# Side-chain replacements in a nanobody against a PqqD family chaperone

The target is a lasso peptide biosynthesis PqqD family chaperone.

Target sequence: MIRKQNISLHHTIVQGKGNIVSNMDGEKVMLSIQNGKYYNLGEMGGTIWDFIENPTSVTQLVAALISEYEVEQSTCEEQVISFLELLLEENLVEIVEGRNK

Starting nanobody, numbered sequentially: DVQLVESGGGLVQPGGSLRLSCAASGRTFSLSVMGWFRQAPGKEREFIGAIEGMPGFTYYAVSEKGRFTISRDNSKNTLYLQMNSLRPEDTAVYYCAAGRPIYTLDIPENYDYWGQGTLVTVSS

Every structure and outcome here is a computed prediction, and none comes from measurement.

## S32D/I102R

Replacing nanobody Ser32 in CDR1 with aspartate and Ile102 in CDR3 with arginine is predicted to impair binding. Ser32 has no lasting target contact, whereas Ile102 nestles among target Tyr39, Phe83, Leu86 and Leu87. The mutant cannot be placed reliably, plausibly because a charge suits this hydrophobic patch poorly. The starting design remains the reference, the best so far.

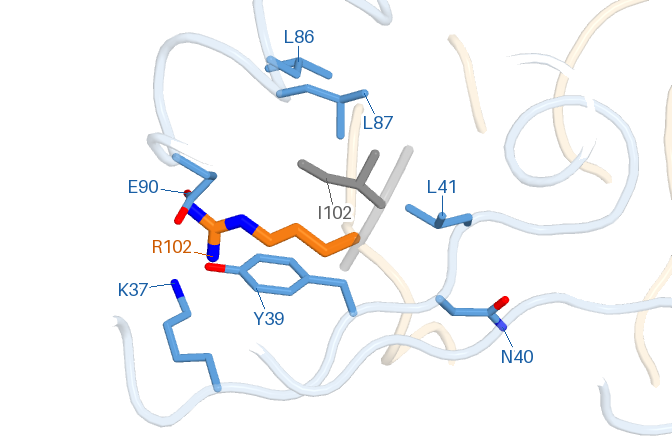
I102R overlaid on the reference pose, with the old side chain gray, the new one orange and target residues, including Tyr39 and Leu86, blue. Dashes in these pictures mark polar contacts in a single prediction; the text counts only contacts that most of the models share.

## E52W/Y103N

Computed binding goes down with E52W in CDR2 and Y103N in CDR3. In the reference, Glu52 hydrogen-bonds to the backbone of target Glu43, and Tyr103 to target Glu90. Both bonds may be lost, although the mutant's pose is too uncertain to tell.

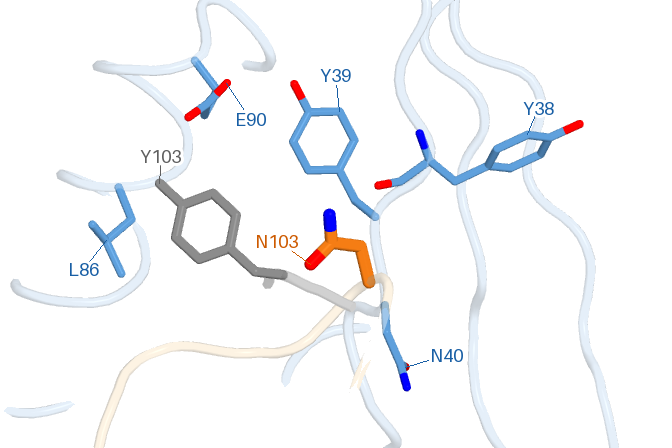
Y103N overlaid on the reference pose, near target Tyr39 and Glu90.

## S32Y/R100K

The pair S32Y/R100K is predicted to improve binding and becomes the reference. Tyr32, like the serine, finds no steady partner. In CDR3, Lys100 keeps arginine's contact with target Leu86 but gives up its salt bridge to Glu89. These local changes do not explain the gain, which may involve new packing of nanobody Leu31 and Tyr103 against target Ser82 and Tyr39, respectively.

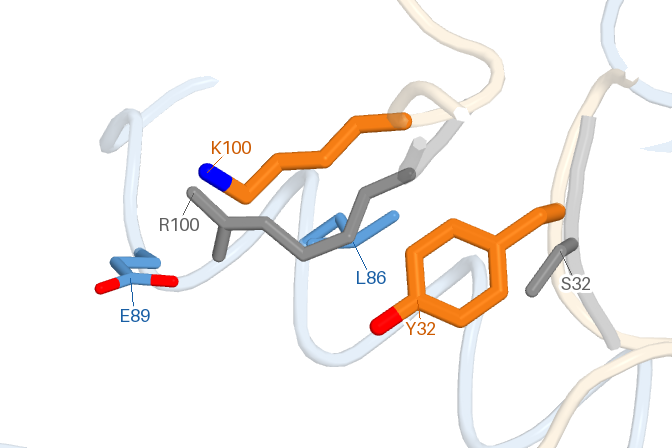
R100K and S32Y, with target Leu86 and Glu89.

## M54W/T104S

Combining M54W in CDR2 with T104S in CDR3 is predicted to stabilize the complex, and both are carried forward. Trp54 retains methionine's contacts with target Met44, Val71, Cys76 and Gln79, though not Thr75. Either residue at 104 only grazes target Asn40.

Elsewhere, nanobody Ser30 gains a hydrogen bond to target Gln79 and Ile102 reaches target Glu90, while Pro55 and Phe57 leave target Tyr69. Neither replacement can be credited alone.

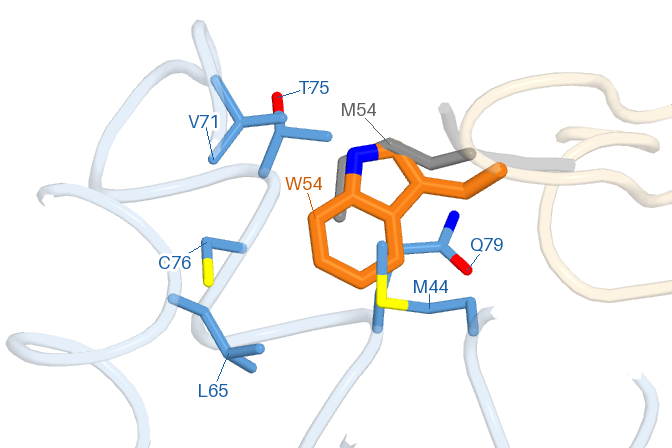
M54W beside target Met44, Val71, Cys76 and Gln79.

## P101F/I102E

With P101F/I102E in CDR3, computed binding goes down sharply. Both original residues rest against target Phe83 and Leu86, and Ile102 pairs its backbone with that of target Asn40. No dependable pose emerges for the mutant. Removing proline may loosen the loop, and burying glutamate among nonpolar groups is generally costly.

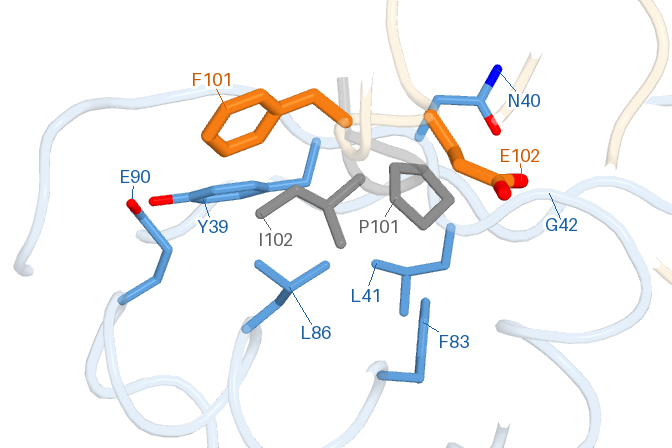
P101F and I102E overlaid on the reference pose, near target Tyr39, Phe83 and Leu86.

## L105R

The single CDR3 replacement L105R is predicted to improve binding and joins the reference. Leucine only brushes target Glu27, whereas arginine hydrogen-bonds to the backbone of target Asn40. Nanobody Tyr103 also gains a backbone bond to that residue. A long, positively charged hydrogen-bond donor seems well suited to this polar spot beside an acidic side chain.

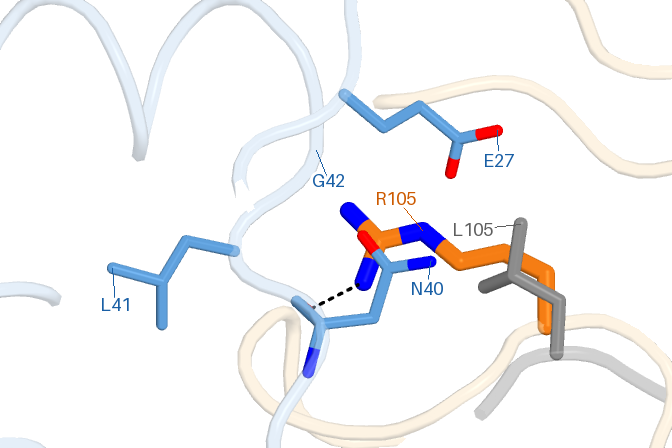
L105R with target Glu27 and Asn40.

## L31F

In CDR1, L31F is predicted to destabilize the complex. Leucine lies against target Gln79 and Ser82, while phenylalanine meets Ser82 and Leu86. Neighboring nanobody Ser30 loses its backbone hydrogen bond to target Gln79, suggesting that the ring disturbs how the loop sits on the helix.

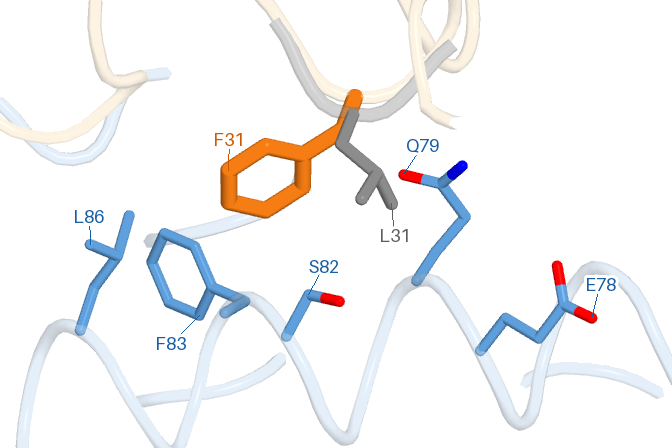
L31F beside target Gln79, Ser82 and Leu86.

## S30Y/Y103K

The mutant S30Y/Y103K is predicted to impair binding. Tyr30 keeps the backbone bond to target Gln79 but trades serine's other hydrogen bond for contact with target Thr75. Lys103 merely skims target Asn40, losing tyrosine's packing against Tyr39 and its bonds to Asn40 and Glu90. A positive charge near that glutamate apparently does not substitute for the ring and hydroxyl.

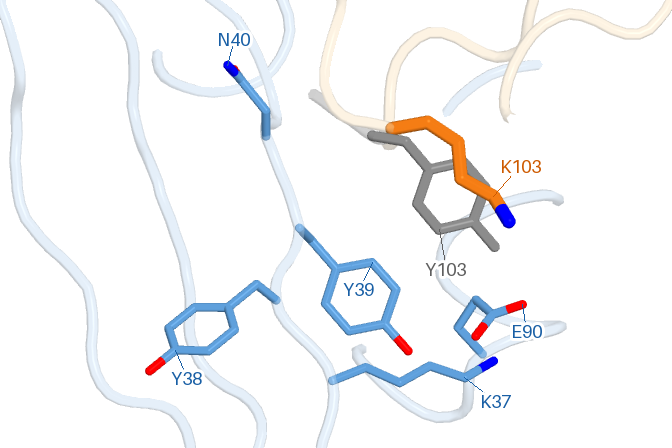
Y103K with target Tyr39, Asn40 and Glu90.

## F57L/Y103G

Together, F57L in CDR2 and Y103G in CDR3 are predicted to destabilize the complex severely. Phe57 covers target Glu43 and Met44, whereas leucine hardly reaches Glu43. Gly103, lacking a side chain, retains only a faint contact with target Asn40. The damage seems to spread, as nanobody Ser30 loses its backbone bond to target Gln79 and Ile102 parts from target Leu86.

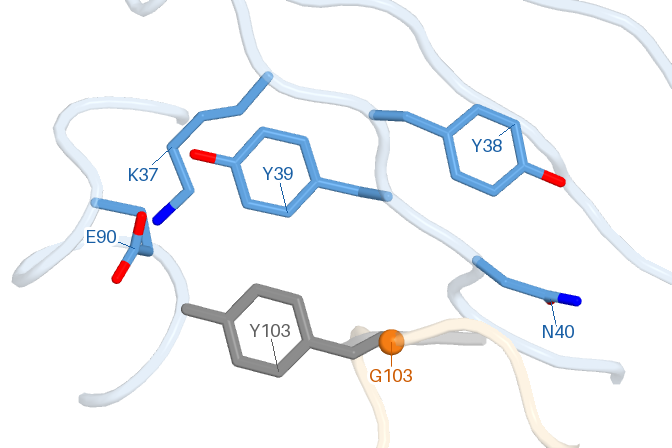
Y103G with target Tyr39, Asn40 and Glu90.

## W54F/I102R

For W54F/I102R, computed binding goes down steeply, and the mutant's placement is uncertain. Phenylalanine preserves the aromatic character of Trp54, which lies against target Met44, Leu65 and Val71. Arginine brings a charge where Ile102 meets target Tyr39, Leu41, Phe83 and Leu86, making it the likelier cause.

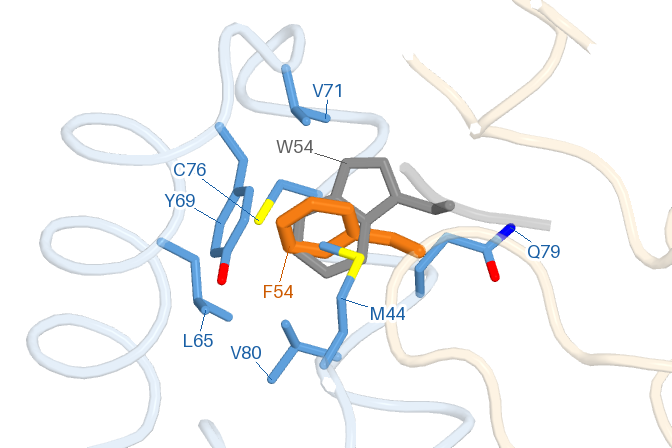
W54F near target Met44, Leu65 and Val71.

## I102R/Y103S

The adjacent replacements I102R/Y103S are predicted to impair binding greatly. In the reference, both positions touch target Tyr39 and form backbone hydrogen bonds with Asn40 on the same strand. The mutant has no trustworthy pose, perhaps because the original side chains help hold the two backbones together.

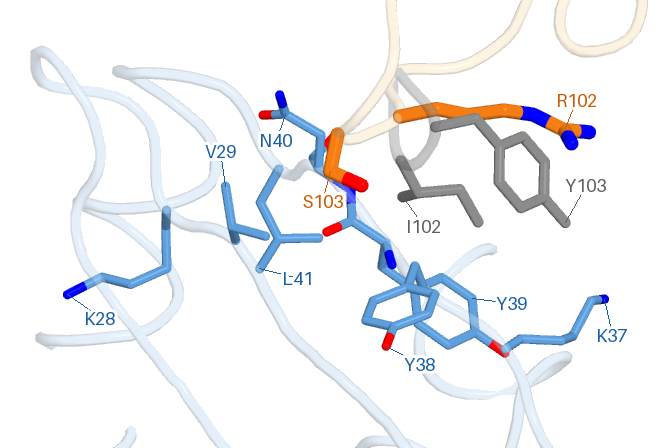
I102R and Y103S overlaid on the reference pose, along target Tyr39, Asn40 and Leu41.

## I102Y/Y103I

Swapping the same neighbors, I102Y/Y103I, is predicted to destabilize the complex strongly, again leaving its geometry unresolved. Composition is unchanged, so shape and position probably matter. Tyrosine may crowd the patch around target Leu41 and Phe83, and isoleucine has no hydroxyl to offer target Glu90.

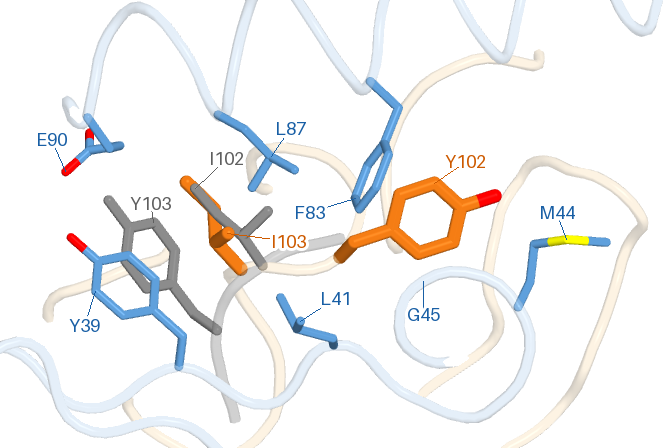
I102Y and Y103I with target Tyr39, Leu41, Phe83 and Glu90.

## R27K/S30F

With R27K/S30F in CDR1, computed binding stays about level, so the reference stands. Lys27 lacks arginine's salt bridge to target Glu78. Phe30 exchanges serine's hydrogen bonds for packing along target Thr75, Glu78 and Gln79, and nanobody Trp54 picks up target Tyr69. The added packing may offset the lost polar bonds.

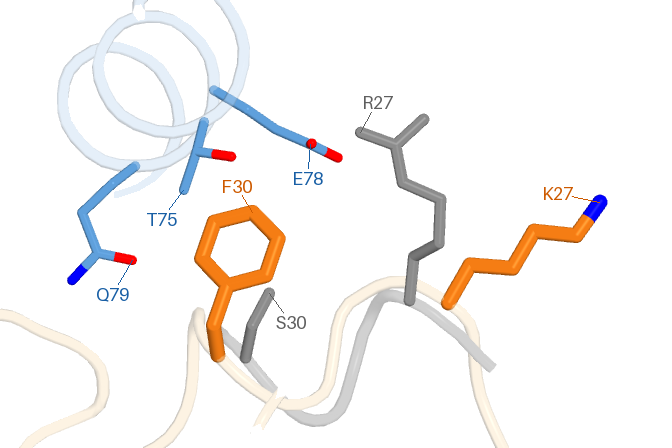
R27K and S30F beside target Thr75, Glu78 and Gln79.

## W54F/F57M

The CDR2 pair W54F/F57M leaves predicted binding essentially unchanged and is not kept. Phe54 still meets target Met44, Val71 and Gln79 but loses Leu65 and Cys76, while Met57 holds only target Glu43. Nanobody Thr28 gains a hydrogen bond to target Glu78, and Tyr103 loses its backbone bond to target Asn40. Tolerance of W54F here supports arginine as the main problem in W54F/I102R.

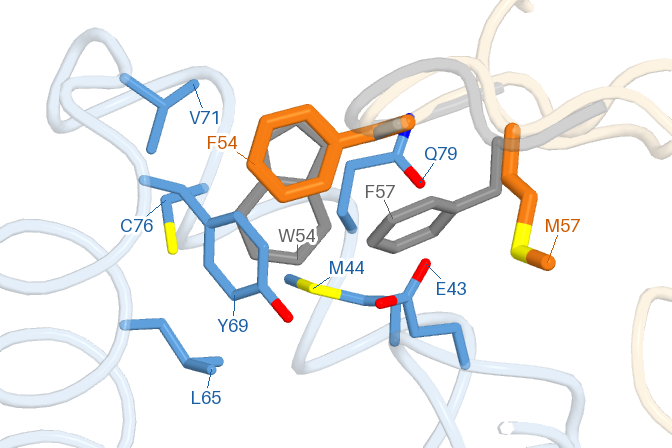
W54F and F57M with target Glu43, Met44, Val71 and Gln79.

## F57D/R105Y

Introducing F57D/R105Y is predicted to impair binding severely, with no reliable pose to inspect. Aspartate puts a negative charge where Phe57 lies against target Glu43, which could cause repulsion. Tyrosine removes the positive charge at nanobody position 105 and may not reproduce arginine's bond to the backbone of target Asn40.

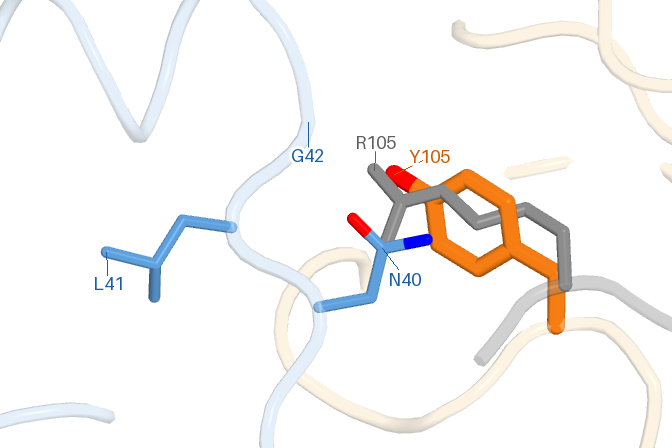
R105Y beside target Asn40, Leu41 and Gly42.

## S30Q/W54N

With S30Q/W54N, computed binding goes up, and this mutant becomes the reference. Gln30 leans on target Thr75 and gives up serine's hydrogen bonds to Gln79. Asn54 sheds tryptophan's broad packing but bonds to target Gln79 through both backbone and side chain, so CDR2 appears to take over this role from CDR1.

Nanobody Glu52 also settles against target Gly42 and Glu43, despite approaching the like charge of Glu27. The contributions of the two replacements cannot be separated.

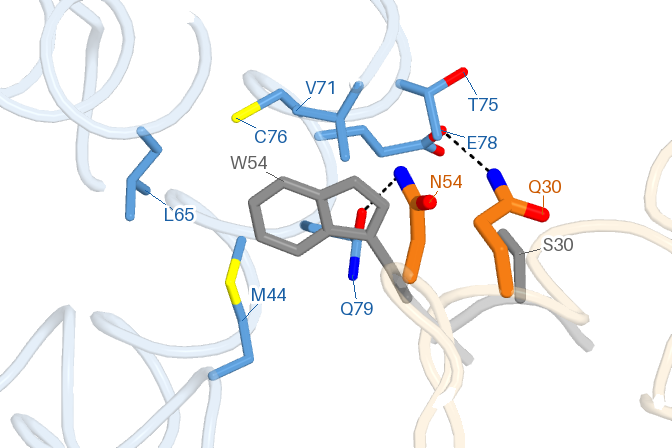
S30Q and W54N with target Met44, Thr75 and Gln79.

## L31Y

On its own, L31Y is predicted to destabilize the complex. Tyrosine keeps leucine's contacts with target Glu78 and Gln79 and adds a hydrogen bond to Glu78, but loses Ser82. Farther away, target Glu27 is relieved of its closeness to nanobody Glu52 but loses a salt bridge with nanobody Arg105. As with L31F, an aromatic ring seems to fit this helix less well than leucine.

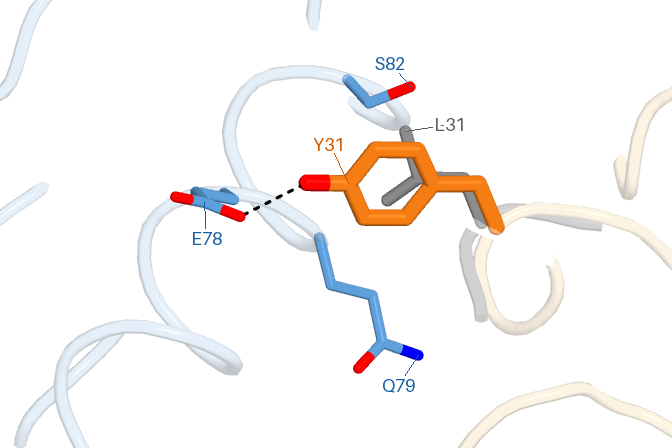
L31Y beside target Glu78, Gln79 and Ser82.

## S30Q/S32Y/M54N/R100K/T104S/L105R

The best design in the series carries these replacements, which together are predicted to improve binding greatly over the start.

Final sequence: DVQLVESGGGLVQPGGSLRLSCAASGRTFQLYVMGWFRQAPGKEREFIGAIEGNPGFTYYAVSEKGRFTISRDNSKNTLYLQMNSLRPEDTAVYYCAAGKPIYSRDIPENYDYWGQGTLVTVSS

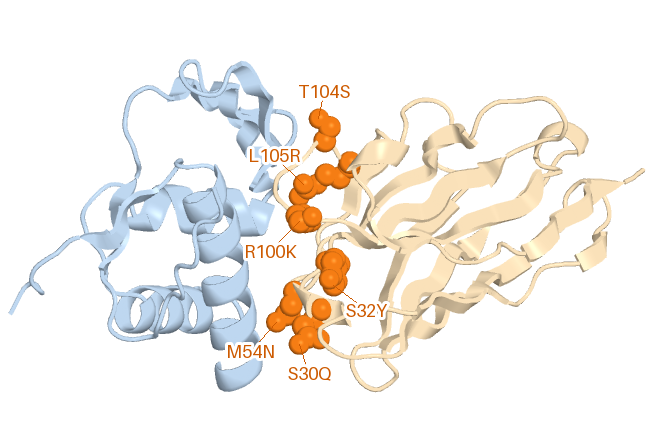
The final complex, with the target pale blue, the nanobody pale orange and side chains that differ from the start as orange spheres.

## What this target wants from a binder

The predictions favor a CDR3 core of Pro101, Ile102 and Tyr103. Proline and isoleucine supply compact nonpolar surfaces for target Phe83 and Leu86, while tyrosine offers a ring to target Tyr39 and a hydrogen bond to Glu90. Nanobody Arg105, the only gain isolated by a single replacement, complements target Glu27 and the Asn40 backbone.

Along the target helix bearing Gln79, the models prefer leucine at nanobody position 31. Positions 30 and 54 accept varied chemistry, with Gln30 and Asn54 the best pairing tried. Position 57 appears to suit a sizable nonpolar residue such as phenylalanine or methionine.

The predictions argue against aromatic rings at 31. Judging from paired replacements, they also disfavor charge or extra bulk at 102, loss of Tyr103 and an acidic residue at 57.